Designing a minibinder against a Bacteroidota CoA-binding protein

A tryptophan on a β-strand is the landmark of this site on a CoA-binding protein from Bacteroidota. Near it lie proline- and glycine-containing loops, and beyond them a phenylalanine, an arginine and a tyrosine in succession. The starting binder has 63 residues and meets this surface with two helices. All structures and binding outcomes here are computational estimates, and none has been measured.

Target sequence: MRTPSGETIVVLGASSKPFRYSYAAVKELAGNGYHVVAIGSTSGMIGDVEIFGSMSPDTKAHTATVYLSPGHQDMYERWLTGGNVKRIIFNPGTENIPLRKKLEEAGVEVIWGCTLVMLSTGGF

Starting binder: MEIERKIRDVITFIINVILGSIIMYKILKGNGELAEEMKKDRKLLKSYVKELIELLEELKKEQ

Each variant is built on the best design so far and compared with it. Substitutions are always in the binder.

1. Glutamine in place of Arg5 and aspartate in place of Val17, in the first helix, with valine in place of Glu37 in the second, decrease predicted affinity sharply. The variant cannot be placed reliably on the target. Originally, Arg5 lies near the target's like-charged Arg100, Val17 rests on its Pro92, and Glu37 forms a salt bridge with its Arg20. A carboxylate against proline and a broken ion pair could both be costly. The starting design stays.

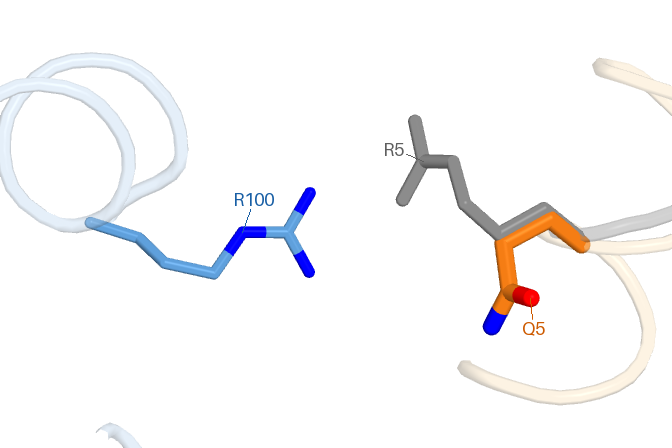
Glutamine in place of Arg5 near target Arg100, with the variant laid onto the earlier pose, the old side chain gray, the new one orange and the target blue. Here and below, any dashes link polar atoms that lie close in one sampled model; only those that persist from model to model count as bonds in the text.

2. With methionine in place of Phe13 in the first helix and isoleucine in place of Leu34 in the second, predicted affinity increases. Phenylalanine lay against the target's Glu95 and Trp112; methionine keeps Trp112 and reaches Pro92 and Gly113. Its flexibility may suit this uneven surface, although the binder's Asp9 and Asn16 lose hydrogen bonds to Trp112. Neither side chain at 34 makes lasting contact, so methionine is the likelier contributor. Both substitutions are carried forward.

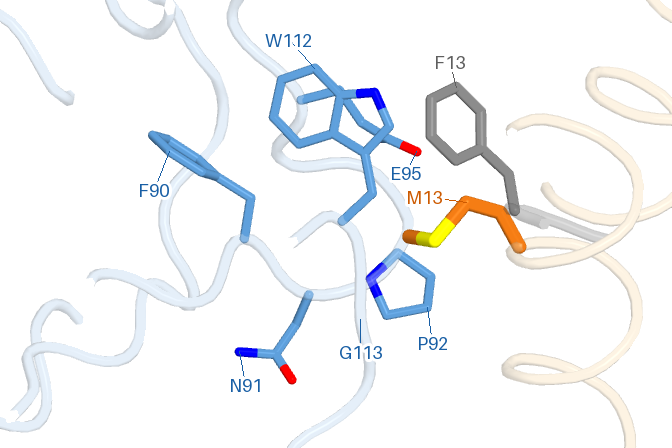
Methionine in place of Phe13, with target Pro92, Glu95, Trp112 and Gly113.

3. Tyrosine in place of Asn16, leucine in place of Glu33 and aspartate in place of Lys40 bring a large decrease in predicted affinity. No dependable binding mode emerges, and the variant is dropped. Asn16, on the first helix, had fitted against the target's Gly113 and Cys114, where a ring may lack room. On the second helix, Glu33 had touched target Phe19, and Lys40 lay near target Arg20.

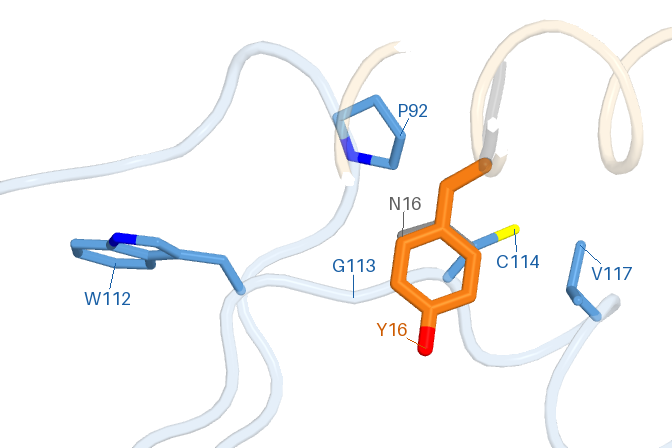
Tyrosine in place of Asn16, with target Trp112, Gly113 and Cys114.

4. Predicted affinity decreases with phenylalanine in place of Leu19 and glutamine in place of Met24, both in the first helix. The ring only grazes the target's Val117, against which leucine sat well. Glutamine keeps target Tyr21 and hydrogen-bonds to the backbone of target Phe19, but gives up methionine's contacts with Ala24 and Leu116. The polar bond probably does not repay the lost hydrophobic packing. Neither substitution is kept.

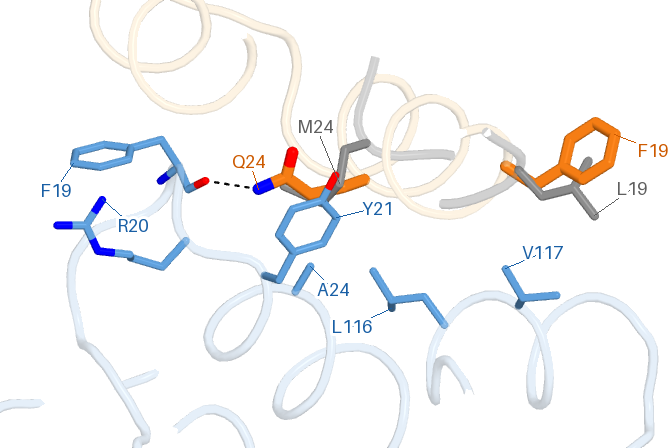
Glutamine in place of Met24 and phenylalanine in place of Leu19, with target Phe19, Tyr21, Ala24, Leu116 and Val117.

5. This variant has isoleucine in place of Leu28, aspartate in place of Glu33 and phenylalanine in place of Leu44, and predicted affinity decreases steeply. Ile28 still meets the target's Phe19, while the shorter Asp33 hardly reaches it. Phe44, on the second helix, covers target Pro92 and Gly93 as leucine did. The binder's Ser21 loses its backbone hydrogen bond to target Tyr21, but these modest changes hardly explain so large a loss. The variant is set aside.

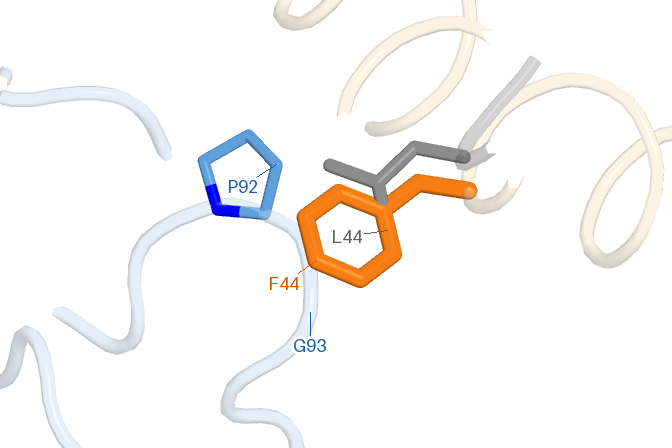
Phenylalanine in place of Leu44, with target Pro92 and Gly93.

6. Leucine in place of Asp9 and isoleucine in place of Val17, both in the first helix, greatly decrease predicted affinity. The model finds no convincing placement, and the pair is discarded. Asp9 had lain against the target's Trp112, and Val17 against Pro92. Both variants altering position 17 have lost their placement, hinting at a snug fit for valine, though removing the charge at 9 could also be responsible.

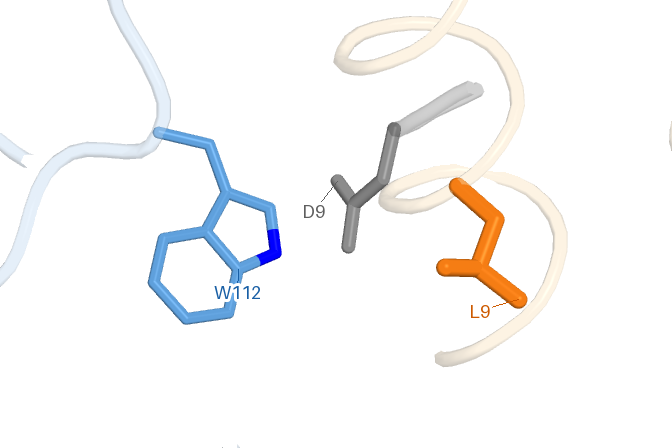
Leucine in place of Asp9 beside target Trp112, with the variant laid onto the earlier pose.

7. Glutamine in place of Leu19 and isoleucine in place of Leu28 leave predicted affinity about unchanged. These first-helix residues keep their target partners, Val117 and Phe19 respectively, with glutamine presumably using its methylene groups. Isoleucine at 28 therefore seems unlikely to explain variant 5 by itself. The best design so far stands.

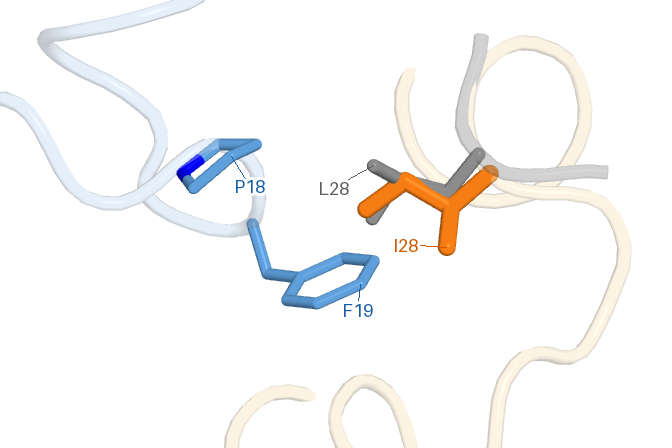
Isoleucine in place of Leu28, with target Pro18 and Phe19.

8. With valine in place of Ile27 and tyrosine in place of Leu28, late in the first helix, predicted affinity holds roughly level. Valine loses isoleucine's faint contact with the target's Ala24 and Glu28. Tyrosine keeps target Phe19, extends to Pro18 and hydrogen-bonds to its backbone, while the binder's Glu37 slips off Phe19. Gains and losses may cancel, and neither substitution is adopted.

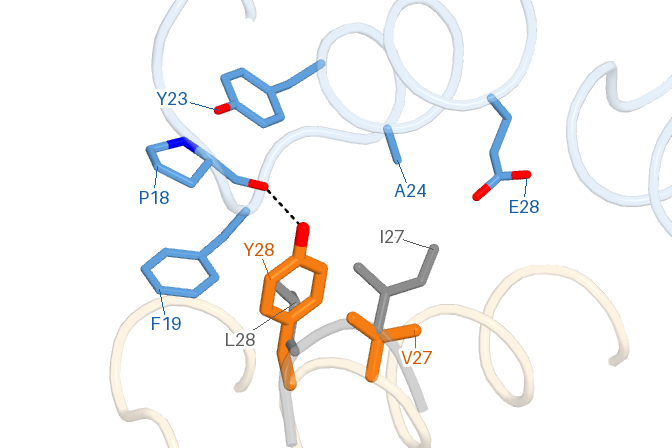
Tyrosine in place of Leu28 and valine in place of Ile27, with target Pro18, Phe19, Ala24 and Glu28.

9. Three second-helix substitutions, aspartate in place of Glu33, arginine in place of Glu37 and tyrosine in place of Leu44, make little difference to predicted affinity. Asp33 stays against the target's Phe19. Arg37 trades Phe19 and the salt bridge with target Arg20 for contact with Tyr21, so that bridge looks dispensable. Tyr44 keeps target Gly93 but not Pro92, and its tolerance argues against bulk alone explaining variant 5. Nothing is carried forward.

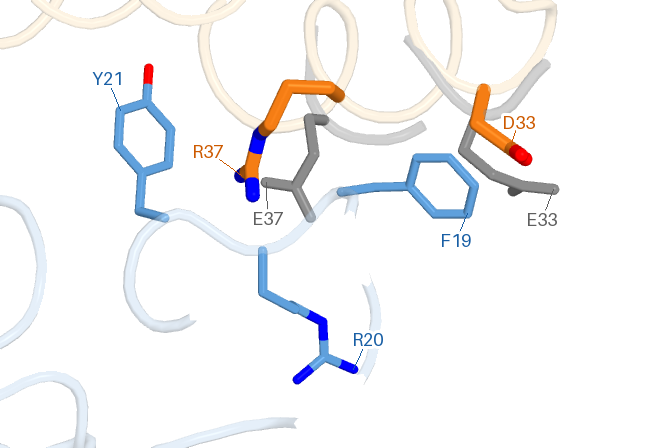
Arginine in place of Glu37 and aspartate in place of Glu33, with target Phe19, Arg20 and Tyr21.

10. Methionine in place of Leu19, alanine in place of Gly20 and methionine in place of Tyr48 decrease predicted affinity markedly. Met19 keeps the target's Val117. Alanine presses against target Tyr21 and Cys114, which glycine only brushed, and may push the first helix away, since neighboring Ser21 loses its backbone hydrogen bond. On the second helix, Met48 cannot reproduce tyrosine's hydrogen bonds to target Glu95 and the Gly93 backbone. The variant is dropped.

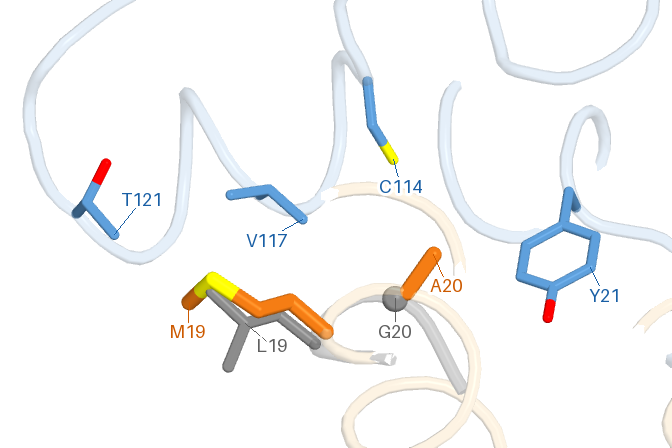
Alanine in place of Gly20 and methionine in place of Leu19, with target Tyr21, Cys114 and Val117.

11. Phenylalanine in place of Leu28 and glutamine in place of Glu37 increase predicted affinity. The ring spans the target's Pro18 and Phe19, where leucine reached only Phe19. Glutamine leaves Phe19 and the Arg20 salt bridge to lie against target Tyr21, which also gains a hydrogen bond from the backbone of binder Gly20. Closer packing around this aromatic stretch is a plausible reason, though the credit cannot be divided. This becomes the best design so far.

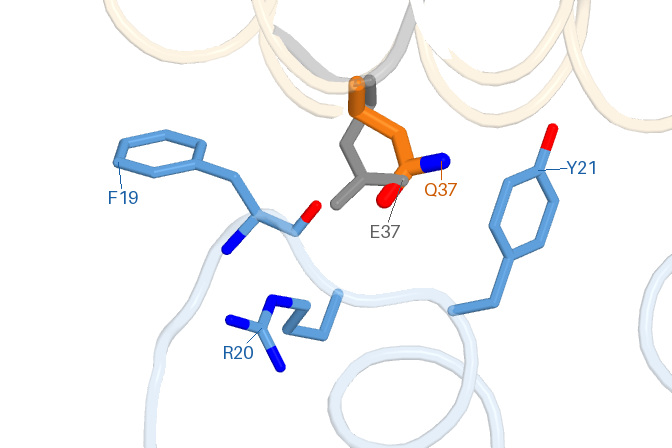
Glutamine in place of Glu37, with target Phe19, Arg20 and Tyr21.

12. Predicted affinity decreases with glutamine in place of Leu19 and methionine in place of Tyr48. Gln19 still meets the target's Val117. Met48 merely skims target Gly93, giving up tyrosine's hydrogen bonds and its packing against Pro92 and Glu95. Since Gln19 was tolerated in variant 7, position 48 is the likelier cause. Neither is retained.

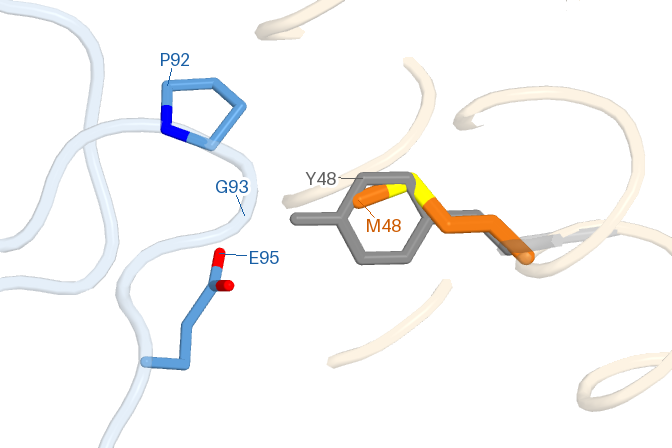
Methionine in place of Tyr48, with target Pro92, Gly93 and Glu95.

13. With methionine in place of Ser21 in the first helix and glutamine in place of Lys40 in the second, predicted affinity decreases. The backbone at 21 still hydrogen-bonds to the target's Tyr21, and glutamine removes a positive charge near target Arg20 without forming any lasting contact. That ought to be harmless, so the contacts leave this loss unexplained. Serine and lysine stay.

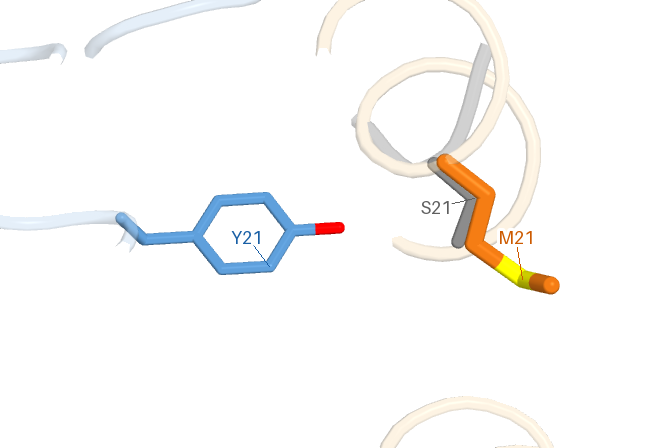
Methionine in place of Ser21, with target Tyr21.

14. Phenylalanine in place of Leu19 and glutamate in place of Phe28 produce a large decrease in predicted affinity. Again the ring at 19 scarcely meets the target's Val117. Glutamate still lies against target Pro18 and Phe19, but brings a charge to a nonpolar surface. The binder's Met13 loses target Pro92, Trp112 and Gly113, suggesting that the first helix has shifted. The pair is discarded.

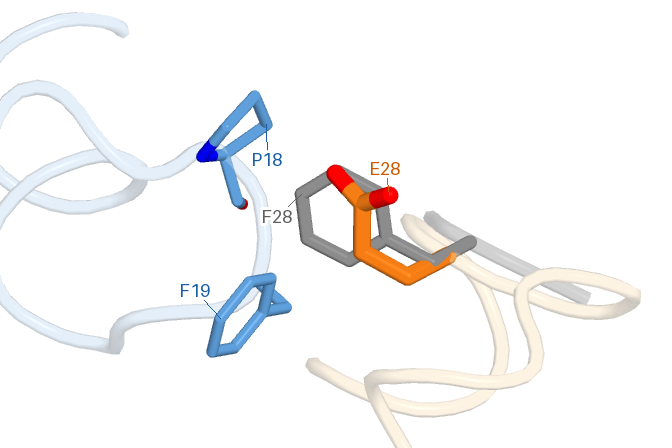
Glutamate in place of Phe28, with target Pro18 and Phe19.

15. Alanine in place of Ile23, aspartate in place of Glu33 and glutamate in place of Asp41 decrease predicted affinity severely. Ile23, on the first helix, covered the target's Leu116 and Val117, whereas alanine only just reaches Leu116. Asp33 loosens from target Phe19, and Glu41 preserves aspartate's hydrogen bond and packing with target Tyr21. The uncovered hydrophobic patch is the most natural suspect. The best design so far is unchanged.

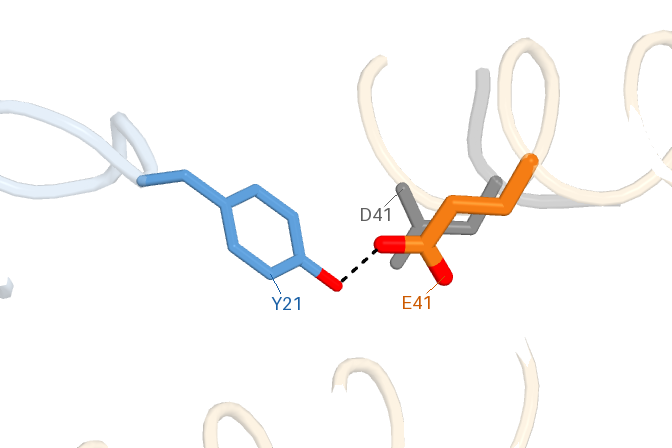
Glutamate in place of Asp41, with target Tyr21.

16. Given lysine in place of Ile27, glycine in place of Glu33 and lysine in place of Tyr48, predicted affinity increases. Lys27 lies along the target's Ala24, which isoleucine only grazed, and forms a salt bridge with its Glu28. Lys48 exchanges tyrosine's packing and hydrogen bonds for a salt bridge with target Glu95. Gly33 largely releases target Phe19, and binder Asn16 gains a hydrogen bond to the Cys114 backbone. Complementary charges plausibly help, and all three substitutions are carried forward.

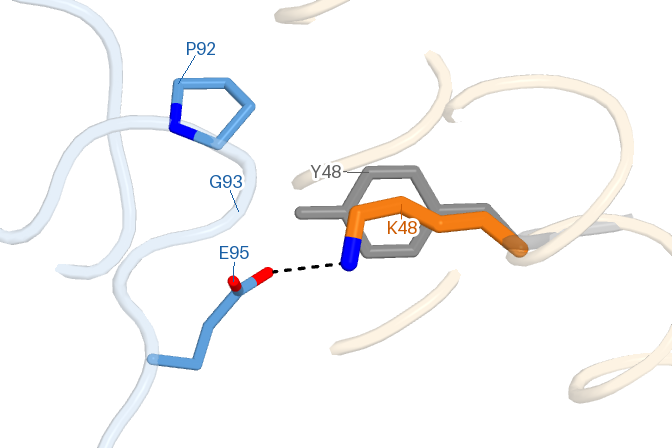
Lysine in place of Tyr48, with target Pro92, Gly93 and Glu95.

17. Alanine in place of Phe28, glutamate in place of Gln37 and tyrosine in place of Lys48 leave predicted affinity much the same. Even alanine touches the target's Phe19. Glu37 leaves target Tyr21 and recovers the Arg20 salt bridge, while Tyr48 replaces lysine's ion pair with hydrogen bonds to target Glu95 and the Gly93 backbone. These seem to be comparable ways of engaging the site, and the best design so far remains.

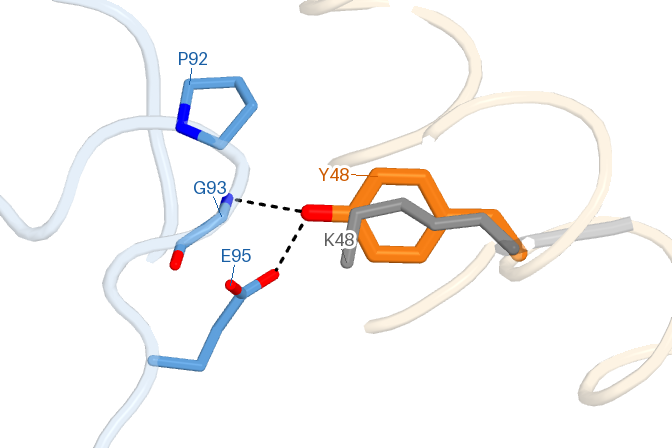
Tyrosine in place of Lys48, with target Pro92, Gly93 and Glu95.

18. Predicted affinity decreases heavily with phenylalanine in place of Leu19, methionine in place of Phe28 and leucine in place of Lys48. Met28 keeps the target's Phe19 and adds Pro18, but the ring at 19 once more makes scant contact with target Val117. Leucine abandons the salt bridge to target Glu95 and offers nothing in return. Positions 19 and 48 both echo earlier losses and probably share the cost. The variant is set aside.

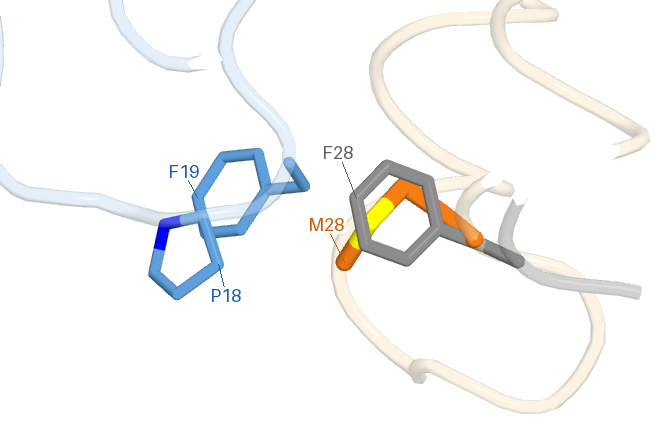
Methionine in place of Phe28, with target Pro18 and Phe19.

19. Tryptophan in place of Arg5, asparagine in place of Met13 and alanine in place of Gly33 decrease predicted affinity sharply. Arginine had by now formed a salt bridge with the target's Glu104; tryptophan finds no partner, and binder Asp9 loses its bridge to target Arg100. Asn13 hydrogen-bonds to target Glu95 but forfeits methionine's packing across Asn91, Pro92, Trp112 and Gly113. Ala33's firmer contact with target Phe19 apparently cannot compensate. None is kept.

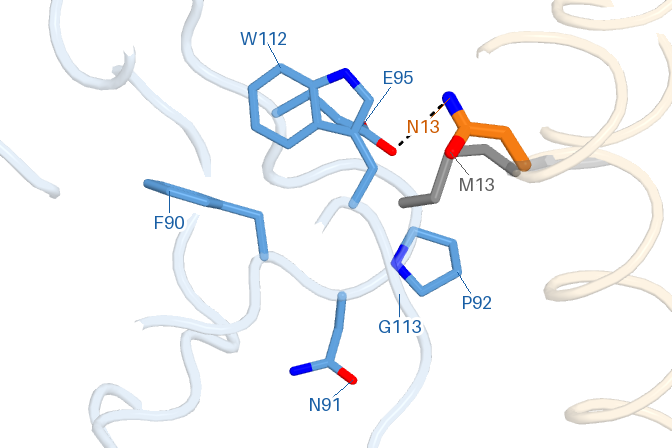
Asparagine in place of Met13, with target Asn91, Pro92, Glu95, Trp112 and Gly113.

The best design overall is variant 16, with a confidently modelled interface and far higher predicted affinity than the start. It carries Met13, Lys27, Phe28, Gly33, Ile34, Gln37 and Lys48.

Final binder: MEIERKIRDVITMIINVILGSIIMYKKFKGNGGIAEQMKKDRKLLKSKVKELIELLEELKKEQ

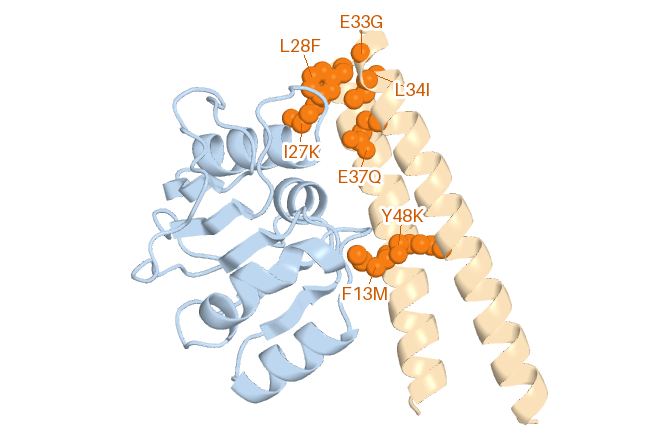
The final complex, with the target pale blue, the binder pale orange and side chains that differ from the start as orange spheres.

Because substitutions always came in groups, the preferences at single positions are inferences. The predictions favor a first helix that presents flexible methionine at 13 to the surface between the target's Pro92 and Trp112, valine at 17 to Pro92, and substantial nonpolar side chains at 23 and 24 to Leu116, with Val117 and Ala24 alongside. Leucine at 19 suits target Val117, though glutamine can serve. Compact residues are favored where the helix runs close to the target: Asn16 by Gly113 and Cys114, and Gly20 and Ser21, whose backbones bond to Tyr21. The binder's Asp41 also holds that tyrosine.

Around this core, the predictions favor polar partners for the target's charges: Arg5 for Glu104, Asp9 for Arg100, Lys27 for Glu28, and lysine or tyrosine at 48 for Glu95. Binder positions 28 and 37 are more permissive, with phenylalanine and glutamine the pair retained. The choices to avoid, on these predictions, are phenylalanine at 19, added bulk at 16, 17, 20 or 21, small or polar replacements at 13, 23 and 24, a negative charge at 28, and a side chain at 48 with no polar group to offer the target's Glu95.